Student: The target is the gamma-glutamylcyclotransferase AIG2-like domain-containing protein from Halobacteriovorax, possibly one domain of it, and the binder is a nanobody.
Target sequence: MKIFVFGSLLSQDVLNIVLGENHIRLDKLPIKEISNFQAYYVENEDYPMLVEKEYEVLSGKVITIDNKEHLDRLTHYEGEENPLKIISADDSLYAFLADSTLTPSPKKWDLNNWLQSPAYKDFLERVKKFMSQIELGLDNW
Starting nanobody, the first template: QVQLQESGGGLVQPGGSLRLSCAASGTILSYNILGWYRQAPGKERELVASITPGGSIAYAESVEGRFTISRDNVKNTLYLQMNSLKPEDTAMYYCRDETNFSWGQGTQVTVSS

Computed backbone of the complex, before any changes:
Amino acid sequence: MKIFVFGSLLSQDVLNIVLGENHIRLDKLPIKEISNFQAYYVENEDYPMLVEKEYEVLSGKVITIDNKEHLDRLTHYEGEENPLKIISADDSLYAFLADSTLTPSPKKWDLNNWLQSPAYKDFLERVKKFMSQIELGLDNW
Amino acid sequence: QVQLQESGGGLVQPGGSLRLSCAASGTILSYNILGWYRQAPGKERELVASITPGGSIAYAESVEGRFTISRDNVKNTLYLQMNSLKPEDTAMYYCRDETNFSWGQGTQVTVSS
């Protein structure tokens, strides 16, 4: 399964925490652009959401997920508010898109700004704790 | 164990119609991301249509407006309605459970005068 990633999953550290053991090297992947989508900060939050936006272009990368364990971990990480949807059949491309329970702010997502922010270090510790609950077999849904 | 079985393939003339079916066991299709793929001789396997649990549907540009993906939750069956068939639609068609990384065995569709 090919999945377009644009937000926190473009951090190799975040991706490794989310997937666990994997062979995905983000620095070896080409930049992918998708048309008619844009990423915004969620209203009053420090994380992004992907929304349909006519005439916008968003840059990200395509990761290949080939096993159920990785897919289940990604789905758990993204949560019910970001269901996996098909965004291009011709490209066989999926993305986690925000549902109607999330409201975008007017602020466009900026990955480089986020990676350099104090929020990023705190985010790494939170995601480690969150994902460790799956590894212990705890129900954290 | 997930098992997927396609049926409804065959020989049809250009402009004709076929309905493909994919019966599933060992999974509940309404919870899964599903797809129809096809592979023509000498070509790579390509996604034709996809449907998600939330009802998100997408089609390859080459089939949009002619093909319809659907599912029957009672029968646990995925469908592909193929209308206005063209010779370039000739391929082996595969049912895919994307969530469980499972393939059907395929059904042949041949569009020839």
Both chains are numbered sequentially as shown. Structures and outcomes alike are computed, not measured: each binding change reflects how a structure prediction model rates that variant's interface. The first step is the substitution S50N, in the binder's CDR2. How does it fare?

Tutor: S50N is predicted to be harmful. In the template, S50 packs against the target's I86 and hydrogen-bonds to its Y94, both on strands. With N50 the model no longer settles on a reliable placement, so no new contacts can be read. Asparagine is bulkier than serine, and may not fit in this setting. The template stays as it is.

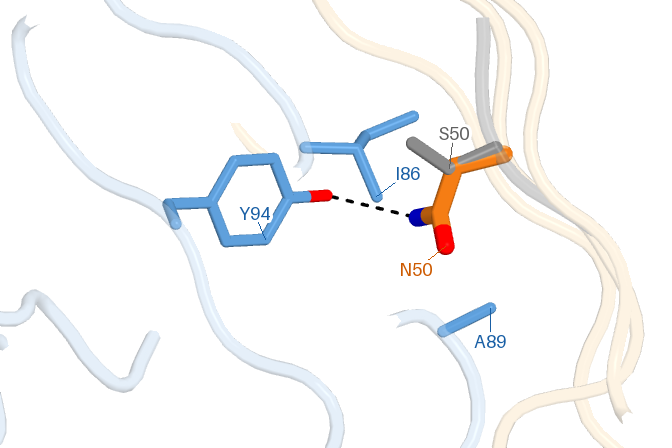
Close-up of S50N, with the old side chain gray, the new one orange and the target's I86, A89 and Y94 blue. Dashes in these pictures mark polar contacts in a single prediction; only those that persist from model to model count as bonds in the text.

Student: Next come two substitutions together: I33F in CDR1 and F101D in CDR3.

Tutor: The pair comes out far behind in the prediction, and neither change is kept. I33 packs on the target's L84 and Y94, while F101 covers a larger patch: I65, D66, N67, K68 and L71. The variant has no dependable pose to compare. F101D trades a large aromatic ring for a small charged group, which probably suits that patch poorly, but the step can't divide the blame between the two positions.

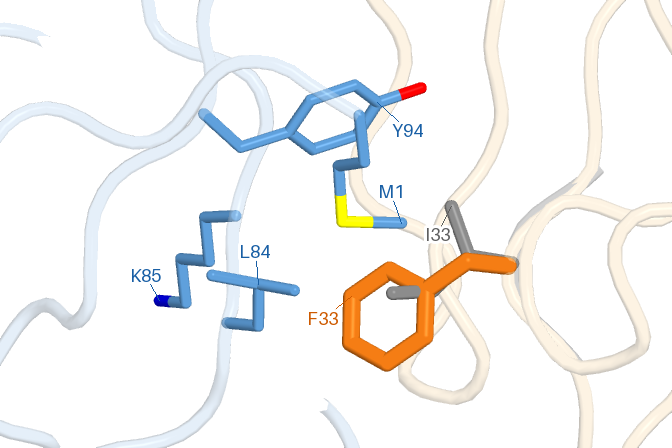
Close-up of I33F, laid onto the earlier design's pose, with the target's M1, L84, K85 and Y94.

Student: And Y59P in CDR2 with F101L in CDR3?

Tutor: This combination is predicted to be strongly harmful, so the template stands. Y59 only grazes the target's A89, whereas F101 holds the broad patch from I65 to L71. Again the modelled binding mode is too uncertain to show what the new residues touch. Leucine is greasy but has no aromatic ring, and proline restricts the backbone; either could matter, and the pair alone doesn't say which.

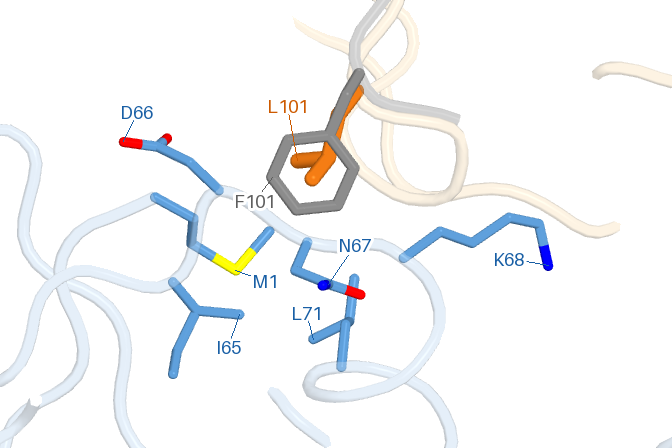
Close-up of F101L from the paired step, with the target's I65, D66, N67, K68 and L71, and M1 nearby.

Student: What about two CDR3 substitutions, T99P and F101H?

Tutor: They come out far behind in the prediction and are dropped. T99 makes only light contact with K68 and L71 on a target helix, next to the patch that F101 packs on. No trustworthy arrangement emerges for P99 or H101. Histidine keeps an aromatic ring but is smaller and more polar than phenylalanine, so it may cover the patch less well. Proline's stiffness is another possible cause, and the two effects remain tangled.

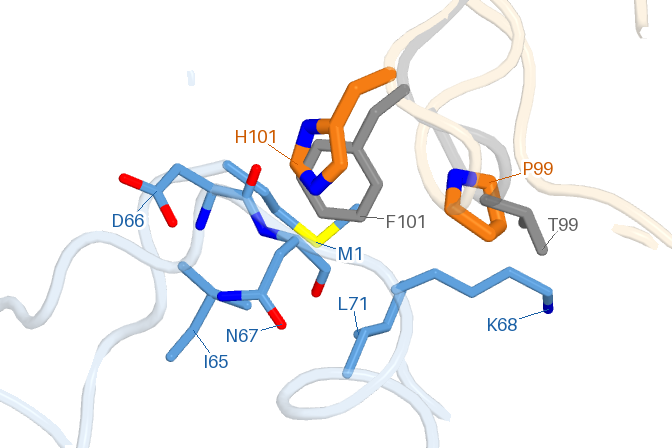
Close-up of T99P and F101H, laid onto the earlier design's pose, with the target's M1, I65, D66, N67, K68 and L71.

Student: Now F101L by itself.

Tutor: Even alone, F101L is predicted to be harmful by a large margin. This isolates the position: losing phenylalanine is enough to cost the design its confident pose, along with the readable contacts to I65, D66, N67, K68 and L71. Since leucine is also hydrophobic, greasiness alone seems insufficient; the larger, flat aromatic ring is probably what counts. F101 stays in the template.

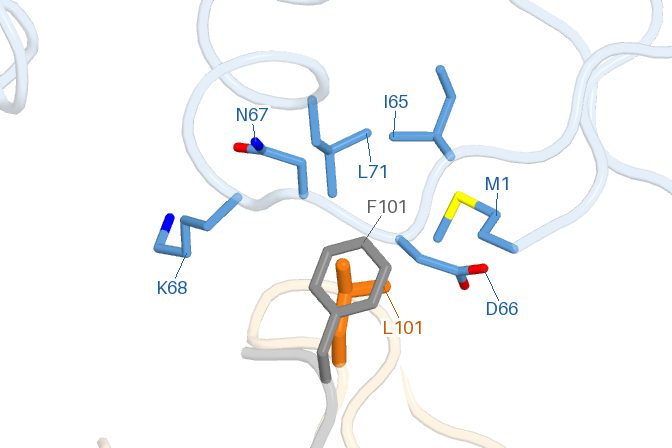
Close-up of the single substitution F101L, with the target's M1, I65, D66, N67, K68 and L71.

Student: The next step is E98D, also in CDR3. Both residues are acidic.

Tutor: It comes out behind in the prediction, so E98 stays. In the template, E98 packs on the target's M1. Aspartate keeps the negative charge but is one carbon shorter, so it may reach M1 less well. That is a tentative reading, because the variant's interface isn't modelled confidently enough to show where D98 goes.

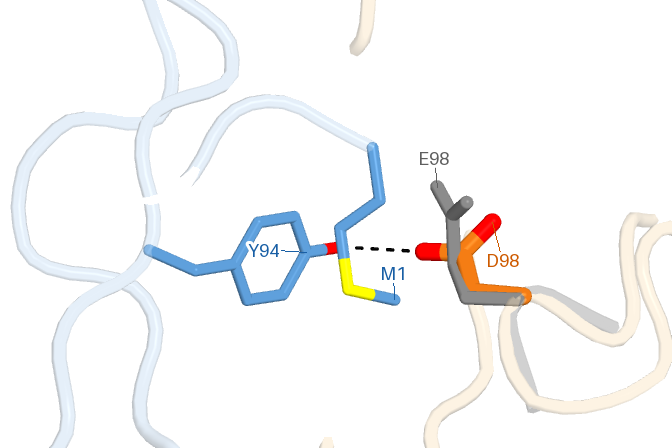
Close-up of E98D, with the target's M1 and Y94.

Student: S56D puts an acid in CDR2. What happens?

Tutor: S56D is predicted to be helpful, and it joins the template. S56 already packs on the target's K85; D56 keeps that packing and adds a salt bridge to the same lysine. The likely reason is simple charge pairing: a negative side chain now faces a positive one, where serine offered no charge.

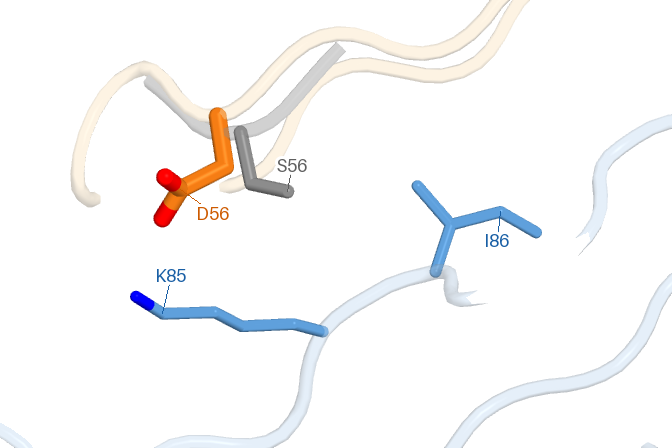
Close-up of S56D, with the target's K85 and I86.

Student: With D56 in place, the step is F101G.

Tutor: F101G is predicted to be severely harmful, and the template keeps F101. Glycine has no side chain to cover I65, D66, N67, K68 and L71, and the model loses its hold on the binding pose. This fits the result for F101L: shrinking or removing the aromatic group is costly, presumably because this patch needs a large surface against it.

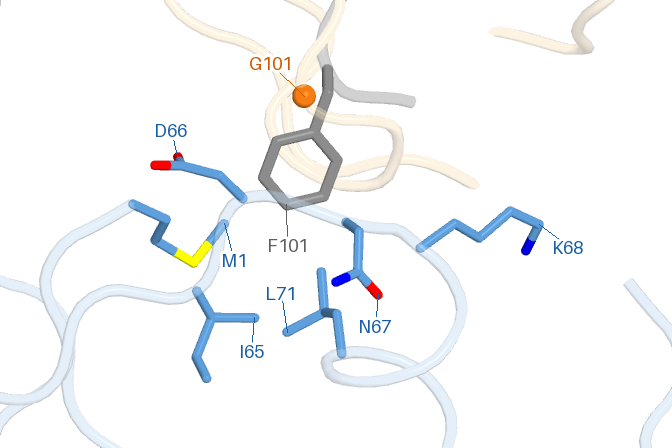
Close-up of F101G, with the target's M1, I65, D66, N67, K68 and L71.

Student: Then T99G, two positions earlier in the same loop.

Tutor: T99G comes out behind in the prediction and isn't adopted. Position 99 itself changes little, since both threonine and glycine only lightly touch K68 and L71. Elsewhere, S50 loses its hydrogen bond to the target's Y94. Glycine makes a backbone more flexible, so a looser CDR3 is a plausible cause, though the contacts don't prove it.

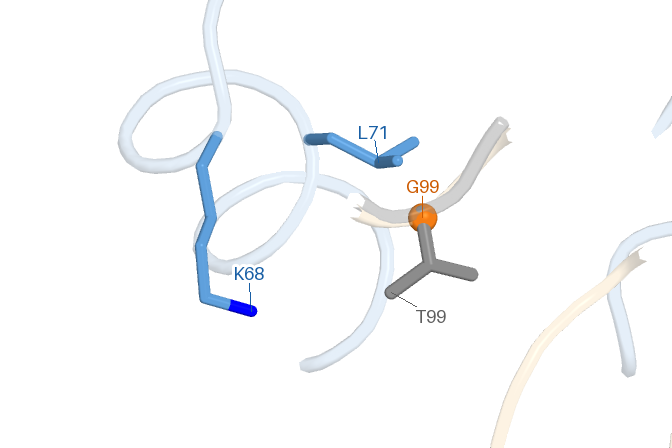
Close-up of T99G, with the target's K68 and L71.

Student: What if S50 becomes alanine, S50A?

Tutor: S50A is predicted to be harmless, with no real change either way, so the template keeps serine. A50 still packs on I86 but can't make the side-chain hydrogen bond to Y94. T52 gains packing on I86, while E98 loses its packing on M1. The gain may offset the losses. At least in this setting, the bond from position 50 to Y94 seems dispensable.

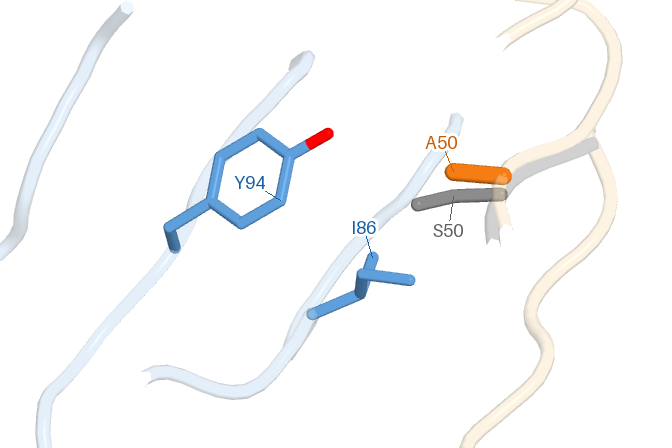
Close-up of S50A, with the target's I86 and Y94.

Student: Back to position 99 with T99D. It would put a negative charge near K68.

Tutor: Yet T99D is predicted to be harmful, and T99 remains. D99 touches K68 and L71 as lightly as threonine does, and no salt bridge forms. The S50 bond to Y94 disappears here too, but S50A loses that bond without penalty, so its loss can't be the whole explanation. The contacts leave the cause open. The lesson is that an acid near a lysine helps only if the two actually pair.

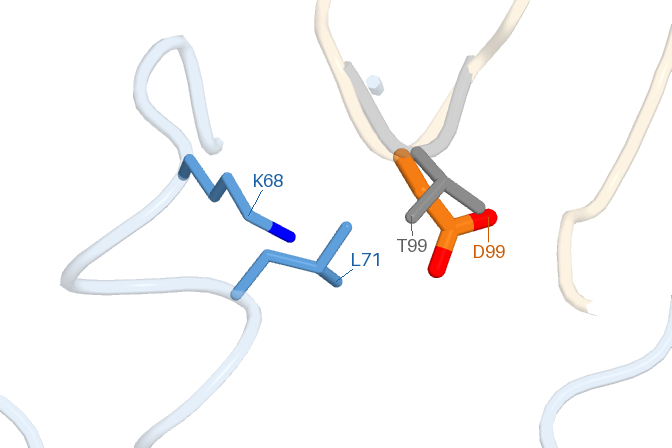
Close-up of T99D, with the target's K68 and L71.

Student: Another double: L34V in CDR1 and D56T in CDR2.

Tutor: Together they come out far behind in the prediction, and both are discarded. D56 packs on K85 and forms a salt bridge with it; threonine has no charge to replace that bridge. L34 has no steady contact with the target, so any effect of L34V would probably be indirect. The new pose is unreliable, and the step doesn't separate the two contributions.

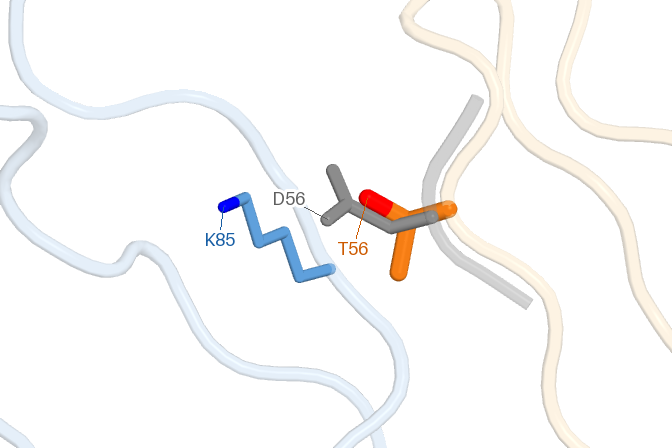
Close-up of D56T, with the target's K85.

Student: T52D would add a second acid to CDR2, alongside D56.

Tutor: T52D is predicted to be helpful and becomes part of the template. T52 only skims L84 and K85, but D52 forms a salt bridge with K85. There is a price: S50 loses both its packing on I86 and its hydrogen bond to Y94, and D56 no longer packs on K85, though it keeps its salt bridge. The added charge pairing probably outweighs those losses.

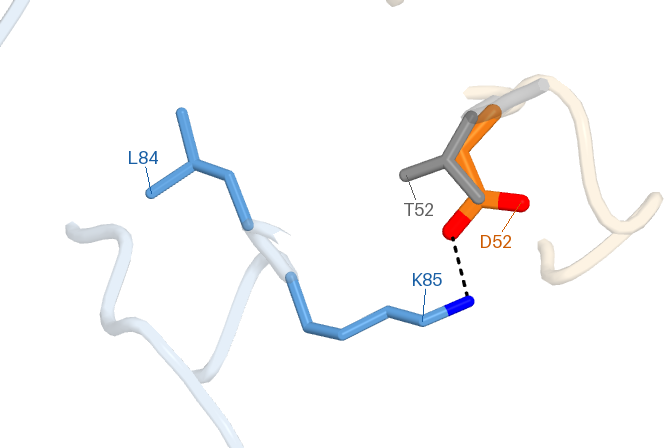
Close-up of T52D, with the target's L84 and K85.

Student: The step after that is I33T in CDR1.

Tutor: I33T comes out behind in the prediction, so isoleucine stays. I33 packs on both L84 and Y94; T33 still packs on Y94 but loses L84. Threonine is smaller and more polar than isoleucine, which likely makes it a poorer partner for a greasy leucine.

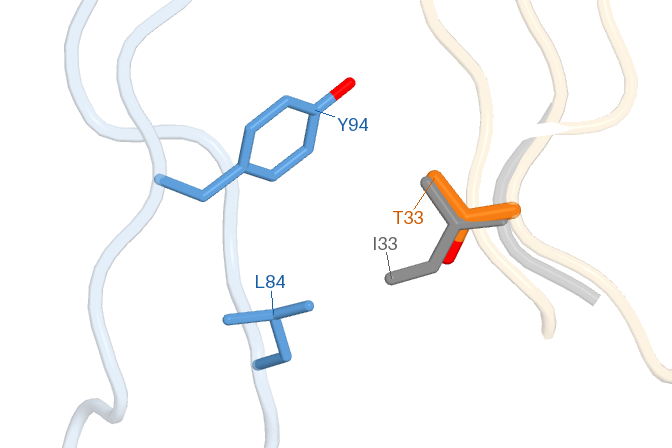
Close-up of I33T, with the target's L84 and Y94.

Student: N100Y brings a large aromatic residue into CDR3.

Tutor: In the prediction, N100Y makes essentially no difference, and the template keeps N100. Asparagine hardly meets K68, whereas Y100 packs on it. An extra contact need not bring a gain: K68 is a long, flexible, charged side chain, and covering it may be worth little.

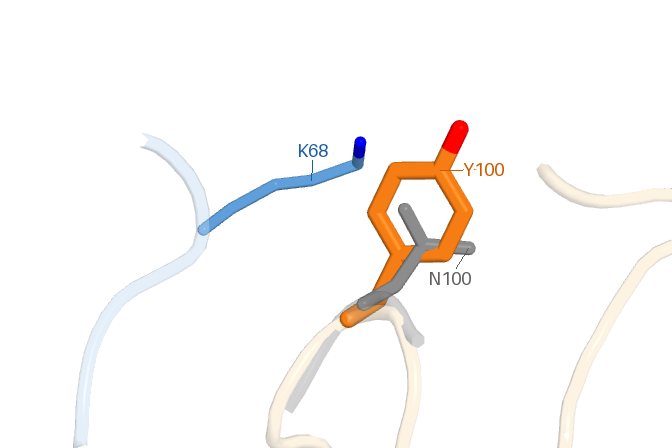
Close-up of N100Y, with the target's K68.

Student: S50N returns, now on a template carrying D52 and D56.

Tutor: This time S50N is predicted to be harmless, neither ahead nor behind, and it isn't carried forward. S50 now makes only slight contact with I86 and Y94. N50 packs on I86 and hydrogen-bonds to Y94, and F101 gains packing on M1. Asparagine's larger polar side chain seems to be accommodated here, unlike in the first step, so the same substitution can depend on its surroundings.

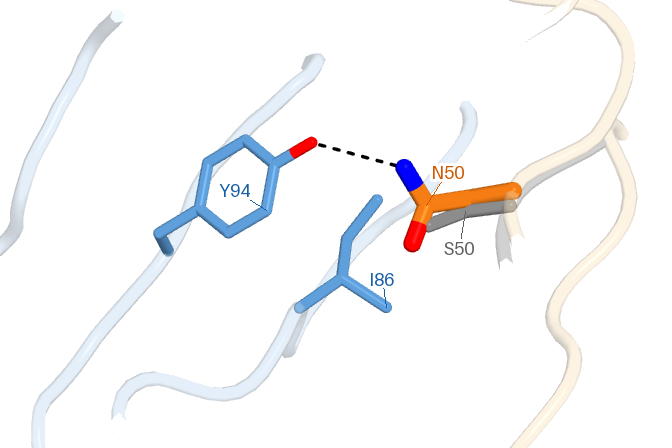
Close-up of S50N on the later template, with the target's I86 and Y94.

Student: Finally for this region, S50N is combined with E98T in CDR3.

Tutor: The pair is predicted to be helpful, and both substitutions enter the template. N50 packs on I86 and Y94 and hydrogen-bonds to Y94. E98 had packed on M1 and Y94 and bonded to Y94; T98 keeps only the packing on M1. F101 again reaches M1. Because S50N alone is neutral on this template, the gain needs E98T, perhaps because an uncharged side chain suits M1 better. E98T alone is untested, so it may work only alongside N50.

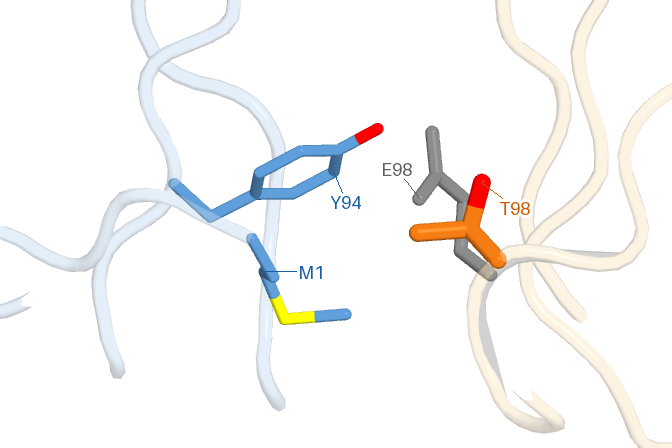
Close-up of E98T, with the target's M1 and Y94.

Student: Where does that leave the design?

Tutor: That last template is the overall best. It carries S50N, T52D, S56D and E98T, and is predicted to be far ahead of the start, with a confidently modelled interface. Whether it really binds is unknown.
Final nanobody: QVQLQESGGGLVQPGGSLRLSCAASGTILSYNILGWYRQAPGKERELVANIDPGGDIAYAESVEGRFTISRDNVKNTLYLQMNSLKPEDTAMYYCRDTTNFSWGQGTQVTVSS

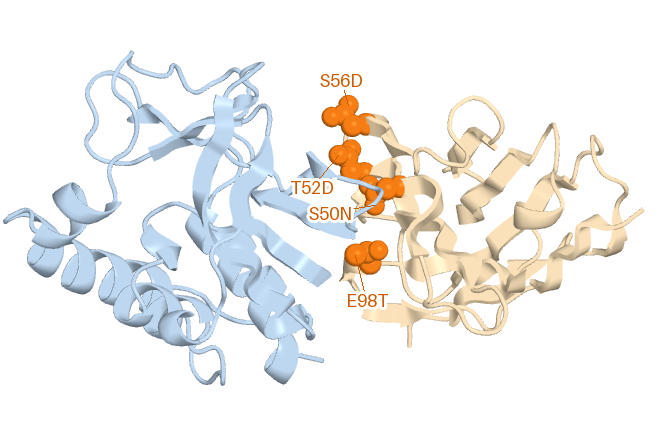
The whole final complex, target pale blue and binder pale orange, with the side chains that differ from the start as orange spheres.

Student: So what does this target want from a binder?

Tutor: The predictions favor three anchors. First, keep a large aromatic at 101, over I65, D66, N67, K68 and L71. Leucine and glycine each fail badly there on their own; aspartate and histidine were tried only with partners. Second, place acids at 52 and 56 to pair with K85. Each helps when added singly, while the poor result for D56T is clouded by L34V. Third, keep isoleucine at 33 against L84 and Y94: threonine falls behind, and phenylalanine was never tested alone.

Around these anchors, context matters. Position 50 tolerates serine or alanine, and asparagine works once the neighboring residues suit it. At 98, threonine is favored together with N50, while shortening glutamate to aspartate is not. Leave T99 alone, since glycine and aspartate both fall behind, and expect little from enlarging N100.

Some positions remain open. L47 packs on A89 and S92, and E61 makes a backbone hydrogen bond to D90 despite its like charge nearby; neither was varied. Above all, avoid giving up the aromatic at 101, and don't add charge where no partner is engaged.